# Substitutions in a minibinder against a Lactobacillaceae PRD domain-containing protein

The starting design is a 63-residue minibinder that lays two helices and an N-terminal loop against a mostly helical face of a PRD domain-containing protein from Lactobacillaceae.

Target sequence, possibly a single domain: MKITKLIAGIVDIVQYQYGLTLDVESFNYTRFIGHLRAFMVQRLSNAHPYGAELDGELLALMEQKYPQAAVTVTRIDNFLQTKMGWTLNPDDRVYLILHVWRVTHRQEQ

Starting binder: PITLSRRRKRSLIDSAVRRQQARVIRAALNAPDAGSEPNRRRMQAQLDDVADARRILEEALLQ

The two are predicted to dock like this:
Amino acid sequence: MKITKLIAGIVDIVQYQYGLTLDVESFNYTRFIGHLRAFMVQRLSNAHPYGAELDGELLALMEQKYPQAAVTVTRIDNFLQTKMGWTLNPDDRVYLILHVWRVTHRQEQ
Amino acid sequence: PITLSRRRKRSLIDSAVRRQQARVIRAALNAPDAGSEPNRRRMQAQLDDVADARRILEEALLQ
């Protein structure tokens, strides 16, 4: 599966979950895509965090604060599991919640 | 609902940010074009994004 197809699938999930079309020319869209590419390059290279305790407390706080973004990230996780066999760890989820919220709510205005 | 002290929230944010910074740096060092100017620019852009992520986490979670 090519990175471009995975990214397109994730964008579709976000747009469907929010009922909106993302502005592909916006700064926050470019940052979202850049994050997704970096994440996928890292996963394809088998790079793994060392020694970190993957505590769910920060994730729980973000899920409580941004529940719609959290549901969206769960759908993204299911998509990536289906296509690549990848599972998002708590850090991955926190940053993805943040990016989803930013691209859908915090535009360059 | 989860409720944590401000000090614990700050500690969690700091730790997550440091882990993400380390991942960005490791990825840059392990890239096929490590040491190139394009590689350095990509790494810096990603570090800047982590800094913005810290600000958003602080705003969202530290009242």

The loop and early first helix rest around target Glu57, Leu58 and Leu61. The second helix covers target Tyr95, Leu98 and Trp101, and its acidic residues pair with target Arg31, Arg102 and Arg106.

Both the structures and the effects of substitutions are computed, not measured. Each mutant is made from and compared with the current lead, initially the starting design. Residues belong to the binder unless marked as the target's.

## I13N

Problem: How would I13N change engagement with the target?

Solution: It greatly weakens predicted engagement. Ile13, in the first helix, only grazes target Leu58, yet the mutant cannot be placed reliably. That contact explains little; perhaps isoleucine supports the binder's own fold.

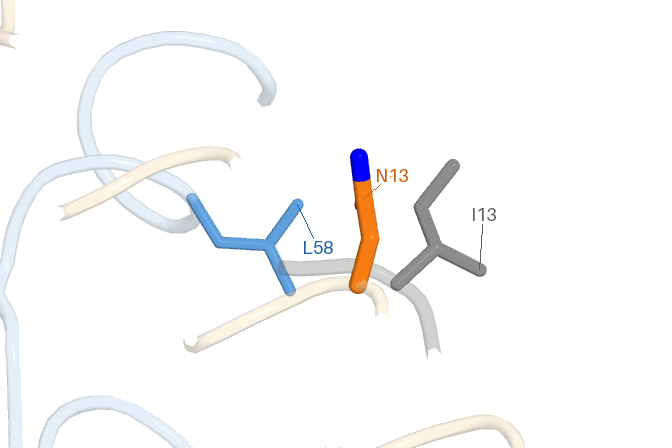
I13N is overlaid on the earlier pose, with the old side chain gray, the new one orange and target Leu58 blue. Dashes in these pictures mark polar contacts in a single prediction; the discussion ignores those that don't recur across predictions.

## I56R

Problem: Suppose I56R were present. Would the design become a poorer binder?

Solution: Yes, it is predicted to be poorer. Ile56, in the second helix, lies against target Leu98, Trp101, Arg102 and Arg106. Arginine keeps only the tryptophan packing and the pose shifts, plausibly because the two target arginines repel it.

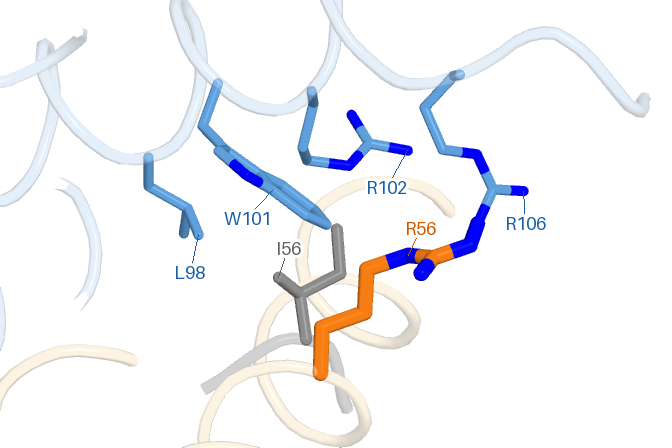
I56R is shown with target Leu98, Trp101, Arg102 and Arg106.

## R23E

Problem: Suppose R23E were introduced. What would happen to binding?

Solution: It is expected to weaken. Arg23, in the first helix, brushes target Gln42 and Asp91, whereas glutamate brushes target His48 and Pro49. Negative charge may be unwelcome near target Asp91, but such faint contacts leave the cause open.

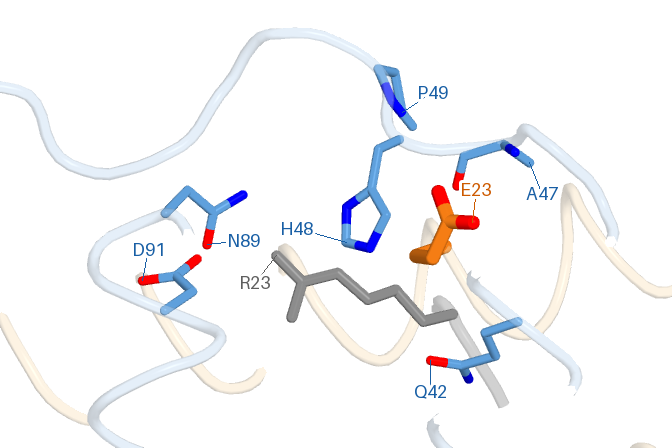
R23E appears with target Gln42, His48, Pro49 and Asp91.

## D49Q

Problem: Predict the direction in which D49Q shifts affinity.

Solution: Downward; predicted affinity drops. Asp49, in the second helix, forms salt bridges with target Arg31 and Arg102 and a hydrogen bond with target His99. Neutral glutamine trades these for contact with target His35, suggesting that the charge matters.

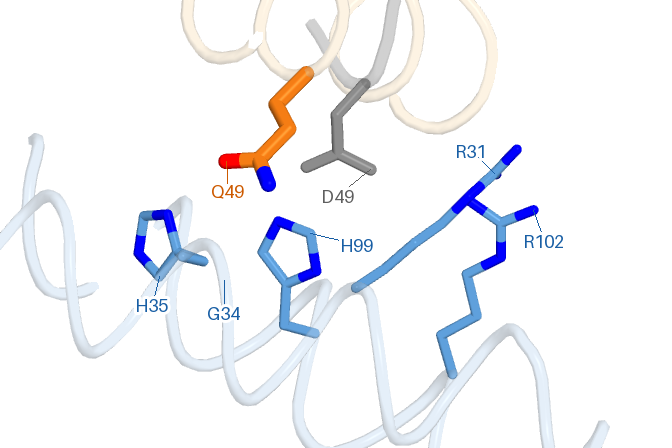
D49Q is drawn with target Arg31, His35, His99 and Arg102.

## R19D

Problem: Would R19D tighten or loosen the grip on the target?

Solution: It loosens the modelled grip considerably. Arg19, in the first helix, forms a salt bridge with target Asp91. Aspartate touches target Tyr50 and Gly51 but remains near that acid, probably turning attraction into repulsion.

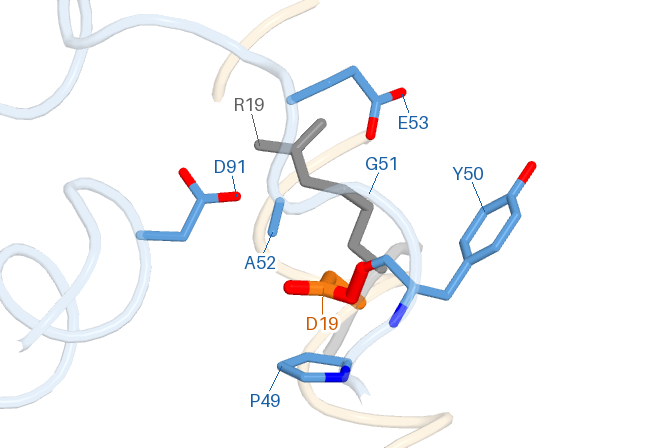
R19D is shown with target Tyr50, Gly51 and Asp91.

## E59W

Problem: Would E59W count as affinity-maturing?

Solution: No, predicted affinity stays about flat. Late in the second helix, a salt bridge to target Arg106 gives way to packing against target Trp101. The two interactions may be of similar worth, and Glu59 stays.

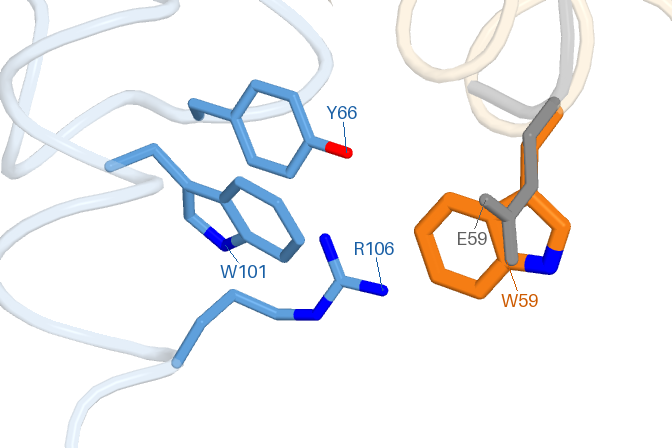
E59W appears with target Trp101 and Arg106.

## I2W

Problem: How would I2W alter engagement?

Solution: It weakens computed engagement. In the loop, Ile2 nestles against target Glu57, Ala60 and Leu61, with a backbone hydrogen bond to target Gln64. Tryptophan holds no lasting contact, perhaps because it is too bulky.

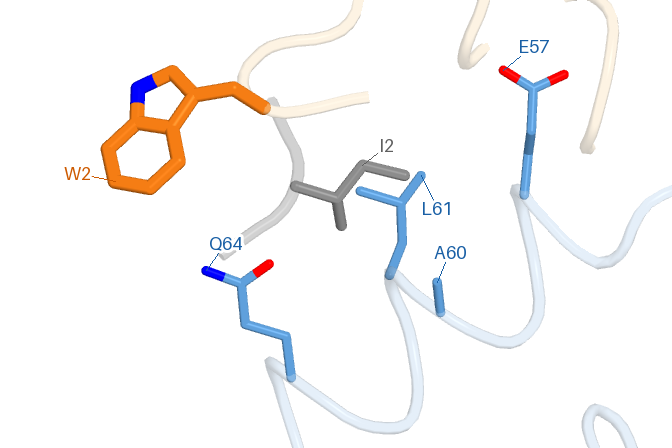
I2W is drawn with target Glu57, Ala60, Leu61 and Gln64.

## I2V

Problem: With I2V, would the design bind more poorly?

Solution: No, it is predicted to bind about as well. Valine preserves the contact with target Leu61 and the backbone bond to target Gln64, so a smaller branched residue apparently suffices. The current lead keeps Ile2.

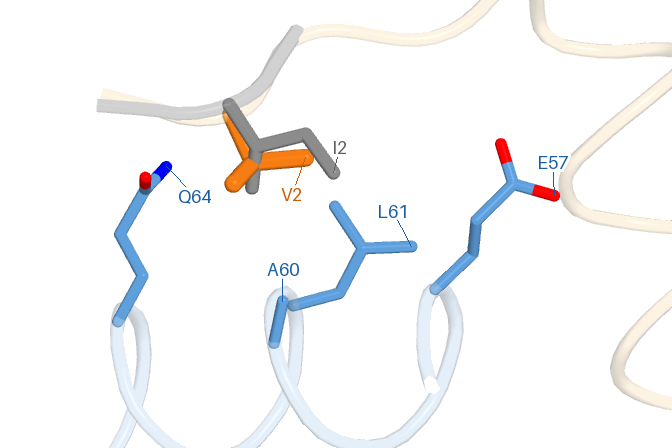
I2V is shown with target Glu57, Ala60, Leu61 and Gln64.

## A53V

Problem: What would happen to binding if A53V were introduced?

Solution: It is predicted to improve, and this mutant becomes the current lead. Ala53, in the second helix, touches target Tyr95 and Leu98. Valine retains only the former, and Asp49 loses its bond to target His99. These contacts do not explain the gain, though valine may fill the space better.

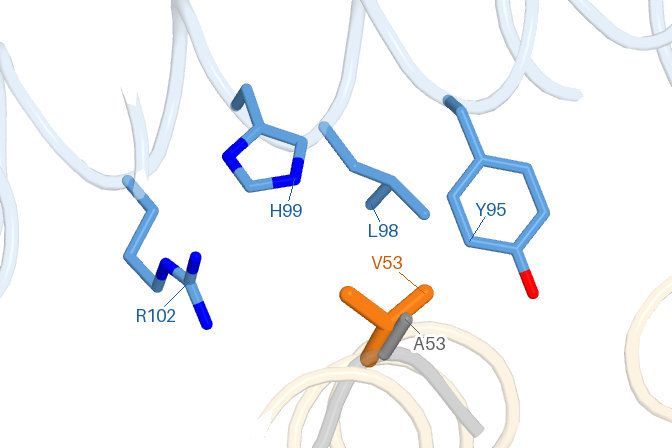
A53V appears with target Tyr95, Leu98 and His99.

## I56R on the A53V background

Problem: Would I56R now tighten or loosen the grip?

Solution: It loosens the predicted grip again. Arginine gives up packing against target Leu98 and Arg102, and sits near the positive charges of target Arg102 and Arg106. The binder shifts and Asp52 loses its salt bridge to target Arg31, again suggesting repulsion.

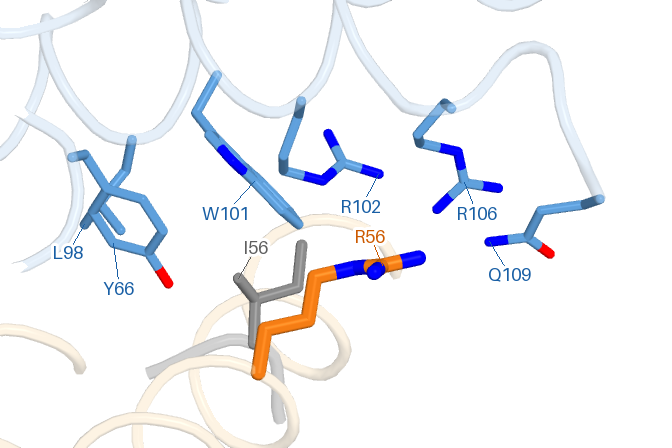
I56R is drawn with target Leu98, Trp101, Arg102 and Arg106.

## R23Y

Problem: Would R23Y mature affinity?

Solution: No, it sharply erodes predicted affinity. In the current lead, Arg23 has a salt bridge to target Asp91 and a backbone hydrogen bond to target Gln42. Tyrosine rests against target Gln42 and Pro49 but makes neither bond, which may explain the loss.

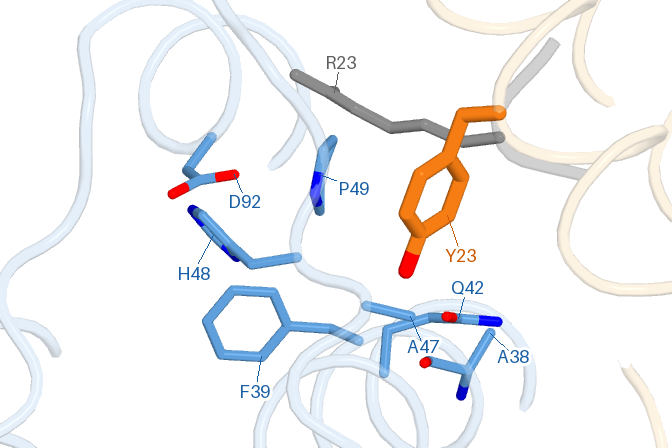
R23Y is shown with target Gln42 and Pro49.

## A16F

Problem: How would A16F change engagement?

Solution: It strengthens predicted engagement, making A16F+A53V the current lead. Ala16, in the first helix, scarcely reaches target Leu58 and Tyr95. Phenylalanine packs against both, plus target Asp91 and Val94, apparently filling a vacant, largely nonpolar space. Gln20 gains a hydrogen bond to target Asp91 and Asp49 one to target Tyr95, while Arg23 loses its salt bridge.

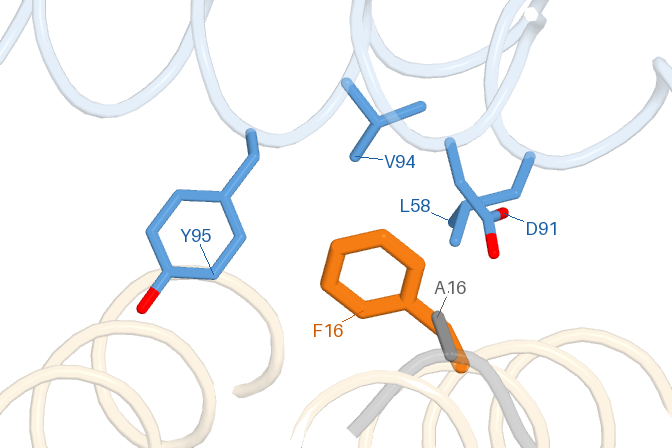
A16F appears with target Leu58, Asp91, Val94 and Tyr95.

## D49G

Problem: Suppose D49G were present. Would this be a poorer binder?

Solution: Yes, a much poorer one is predicted. Glycine forfeits the salt bridges to target Arg31 and Arg102 and the hydrogen bonds to target Tyr95 and His99. Phe16, Gln20 and Val50 also lose interactions with target Tyr95. Glycine's flexibility may additionally unsettle the helix.

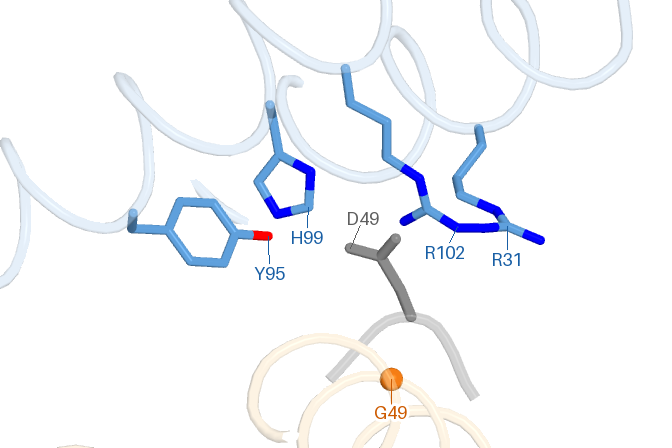
D49G is drawn with target Arg31, Tyr95, His99 and Arg102.

## L12A

Problem: If L12A were introduced, what would happen to binding?

Solution: Little change is expected. Leu12, in the first helix, leans on target Glu57 and Leu58, while alanine merely skims the latter. That packing seems dispensable, though the current lead retains leucine.

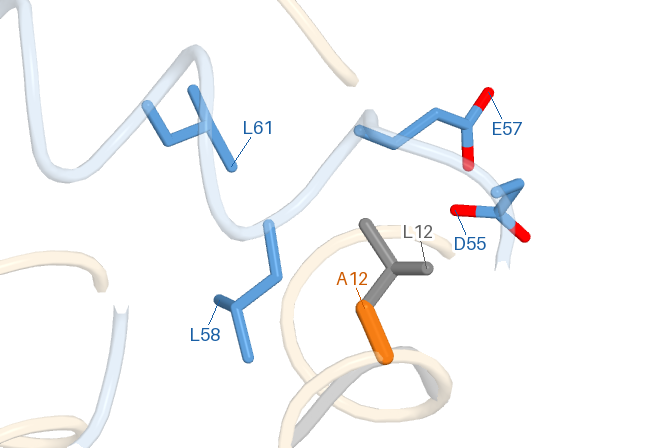
L12A is shown with target Glu57 and Leu58.

## L12K

Problem: Predict which way L12K shifts affinity.

Solution: Neither way; computed affinity is about unchanged. Lysine still meets target Leu58 and adds salt bridges to target Glu53 and Asp55, whose benefit may be offset by the cost of shedding water. It is not carried forward.

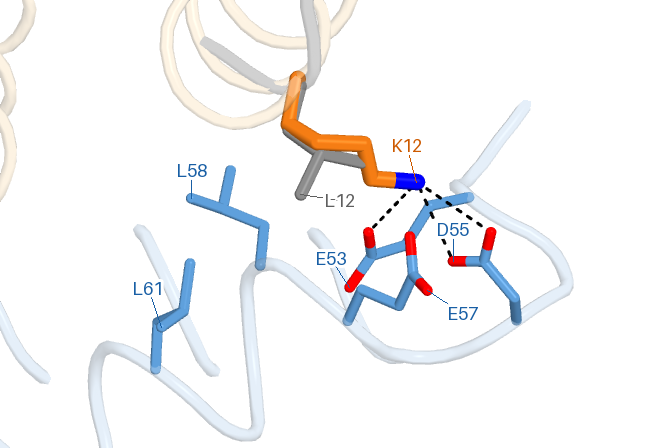
L12K appears with target Glu53, Asp55 and Leu58.

## F16D

Problem: Would F16D tighten or loosen the grip?

Solution: It loosens the modelled grip. Aspartate touches target Leu58 and hydrogen-bonds to target Tyr95, but no longer reaches target Val94 and brings negative charge beside target Asp91. Reduced packing and repulsion probably both contribute.

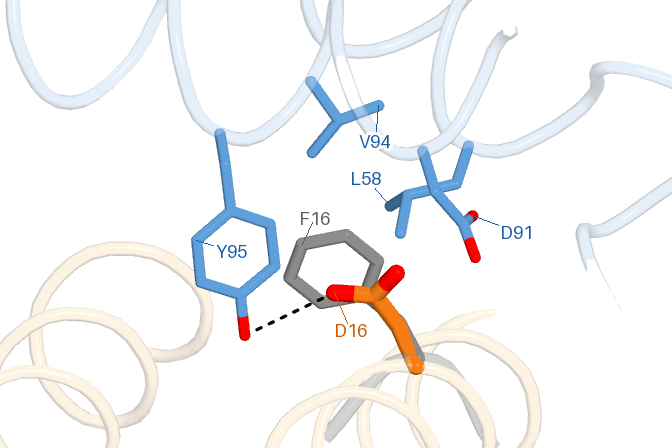
F16D is drawn with target Leu58, Asp91, Val94 and Tyr95.

## R23Q

Problem: Is R23Q an affinity-maturing substitution?

Solution: No, predicted affinity stays roughly level, and Arg23 remains. With Phe16 present, Arg23 only grazes target His35, Gln42 and Tyr95, and glutamine just reaches target Pro49. With the salt bridge already gone, there is presumably little to lose.

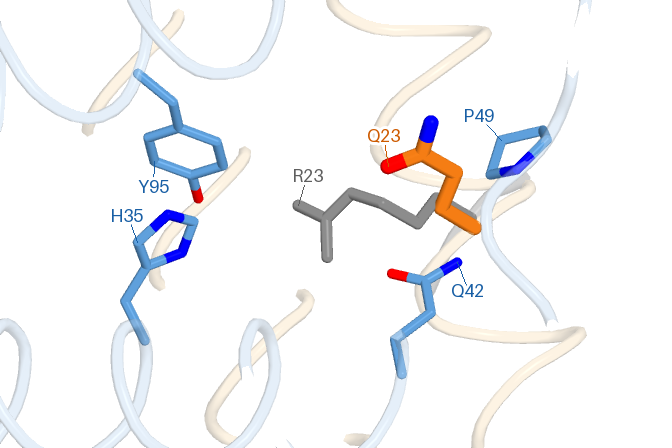
R23Q is shown with target His35, Gln42, Pro49 and Tyr95.

## F16Y

Problem: How would F16Y affect engagement?

Solution: It greatly weakens predicted engagement. Tyrosine still meets target Leu58, Asp91 and Val94, but both it and Gln20 lose packing against target Tyr95. Asp49 also loses its bonds to target Arg31 and Tyr95. The added hydroxyl may fit poorly and disturb these neighbours.

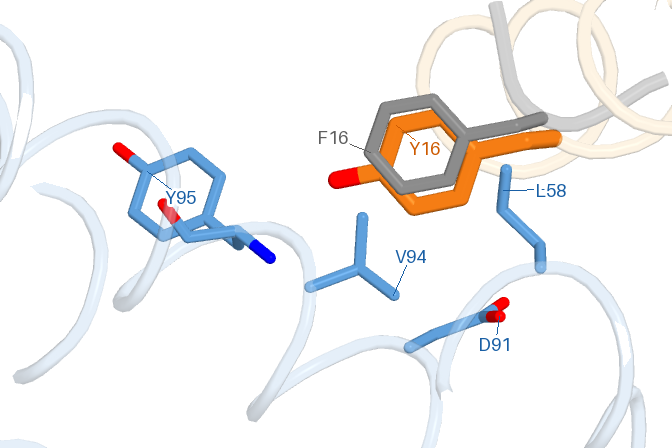
F16Y appears with target Leu58, Asp91, Val94 and Tyr95.

## R18A

Problem: Would R18A make this a poorer binder?

Solution: No, it is predicted to be about as good. Neither residue holds a lasting target contact at this first-helix position, which probably explains the tolerance. Arg18 stays.

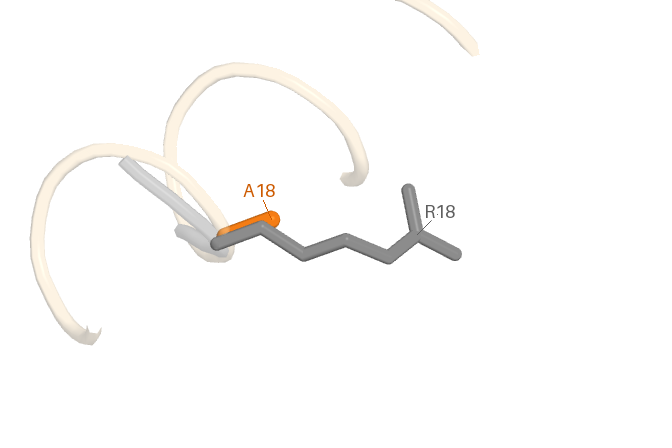
R18A is shown with no target residue near enough to draw.

## A16F+A53V

The best design overall carries A16F+A53V. It is predicted to bind far better than the start, with a confidently modelled interface.

Final binder: PITLSRRRKRSLIDSFVRRQQARVIRAALNAPDAGSEPNRRRMQAQLDDVADVRRILEEALLQ

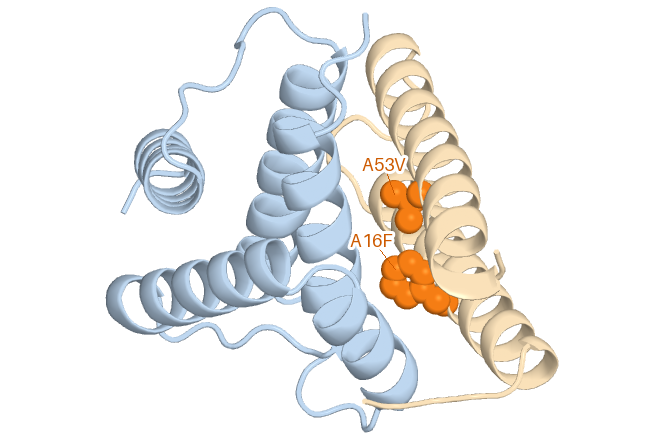
The final complex shows the target in pale blue and the binder in pale orange, with the A16F+A53V side chains as orange spheres.

## What this target wants

The predictions favor a nonpolar centre: phenylalanine at binder position 16 against target Leu58, Val94 and Tyr95, valine at 53 against target Tyr95 and Leu98, and isoleucine at 56 against target Leu98 and Trp101. Around it they favor complementary charges, with Asp49 facing target Arg31 and Arg102, and Arg19 facing target Asp91. They also favor keeping Ile13 and a compact branched residue at position 2.

Binder positions 12, 18 and 59 tolerate the substitutions tried, and 23 accepts glutamine with Phe16 present. The predictions disfavor aspartate at 16 or 19, arginine at 56 and loss of the acid at 49, along with tryptophan at 2, asparagine at 13 and even tyrosine at 16. Glutamate and tyrosine at 23 are also disfavored, though both are tested only without Phe16.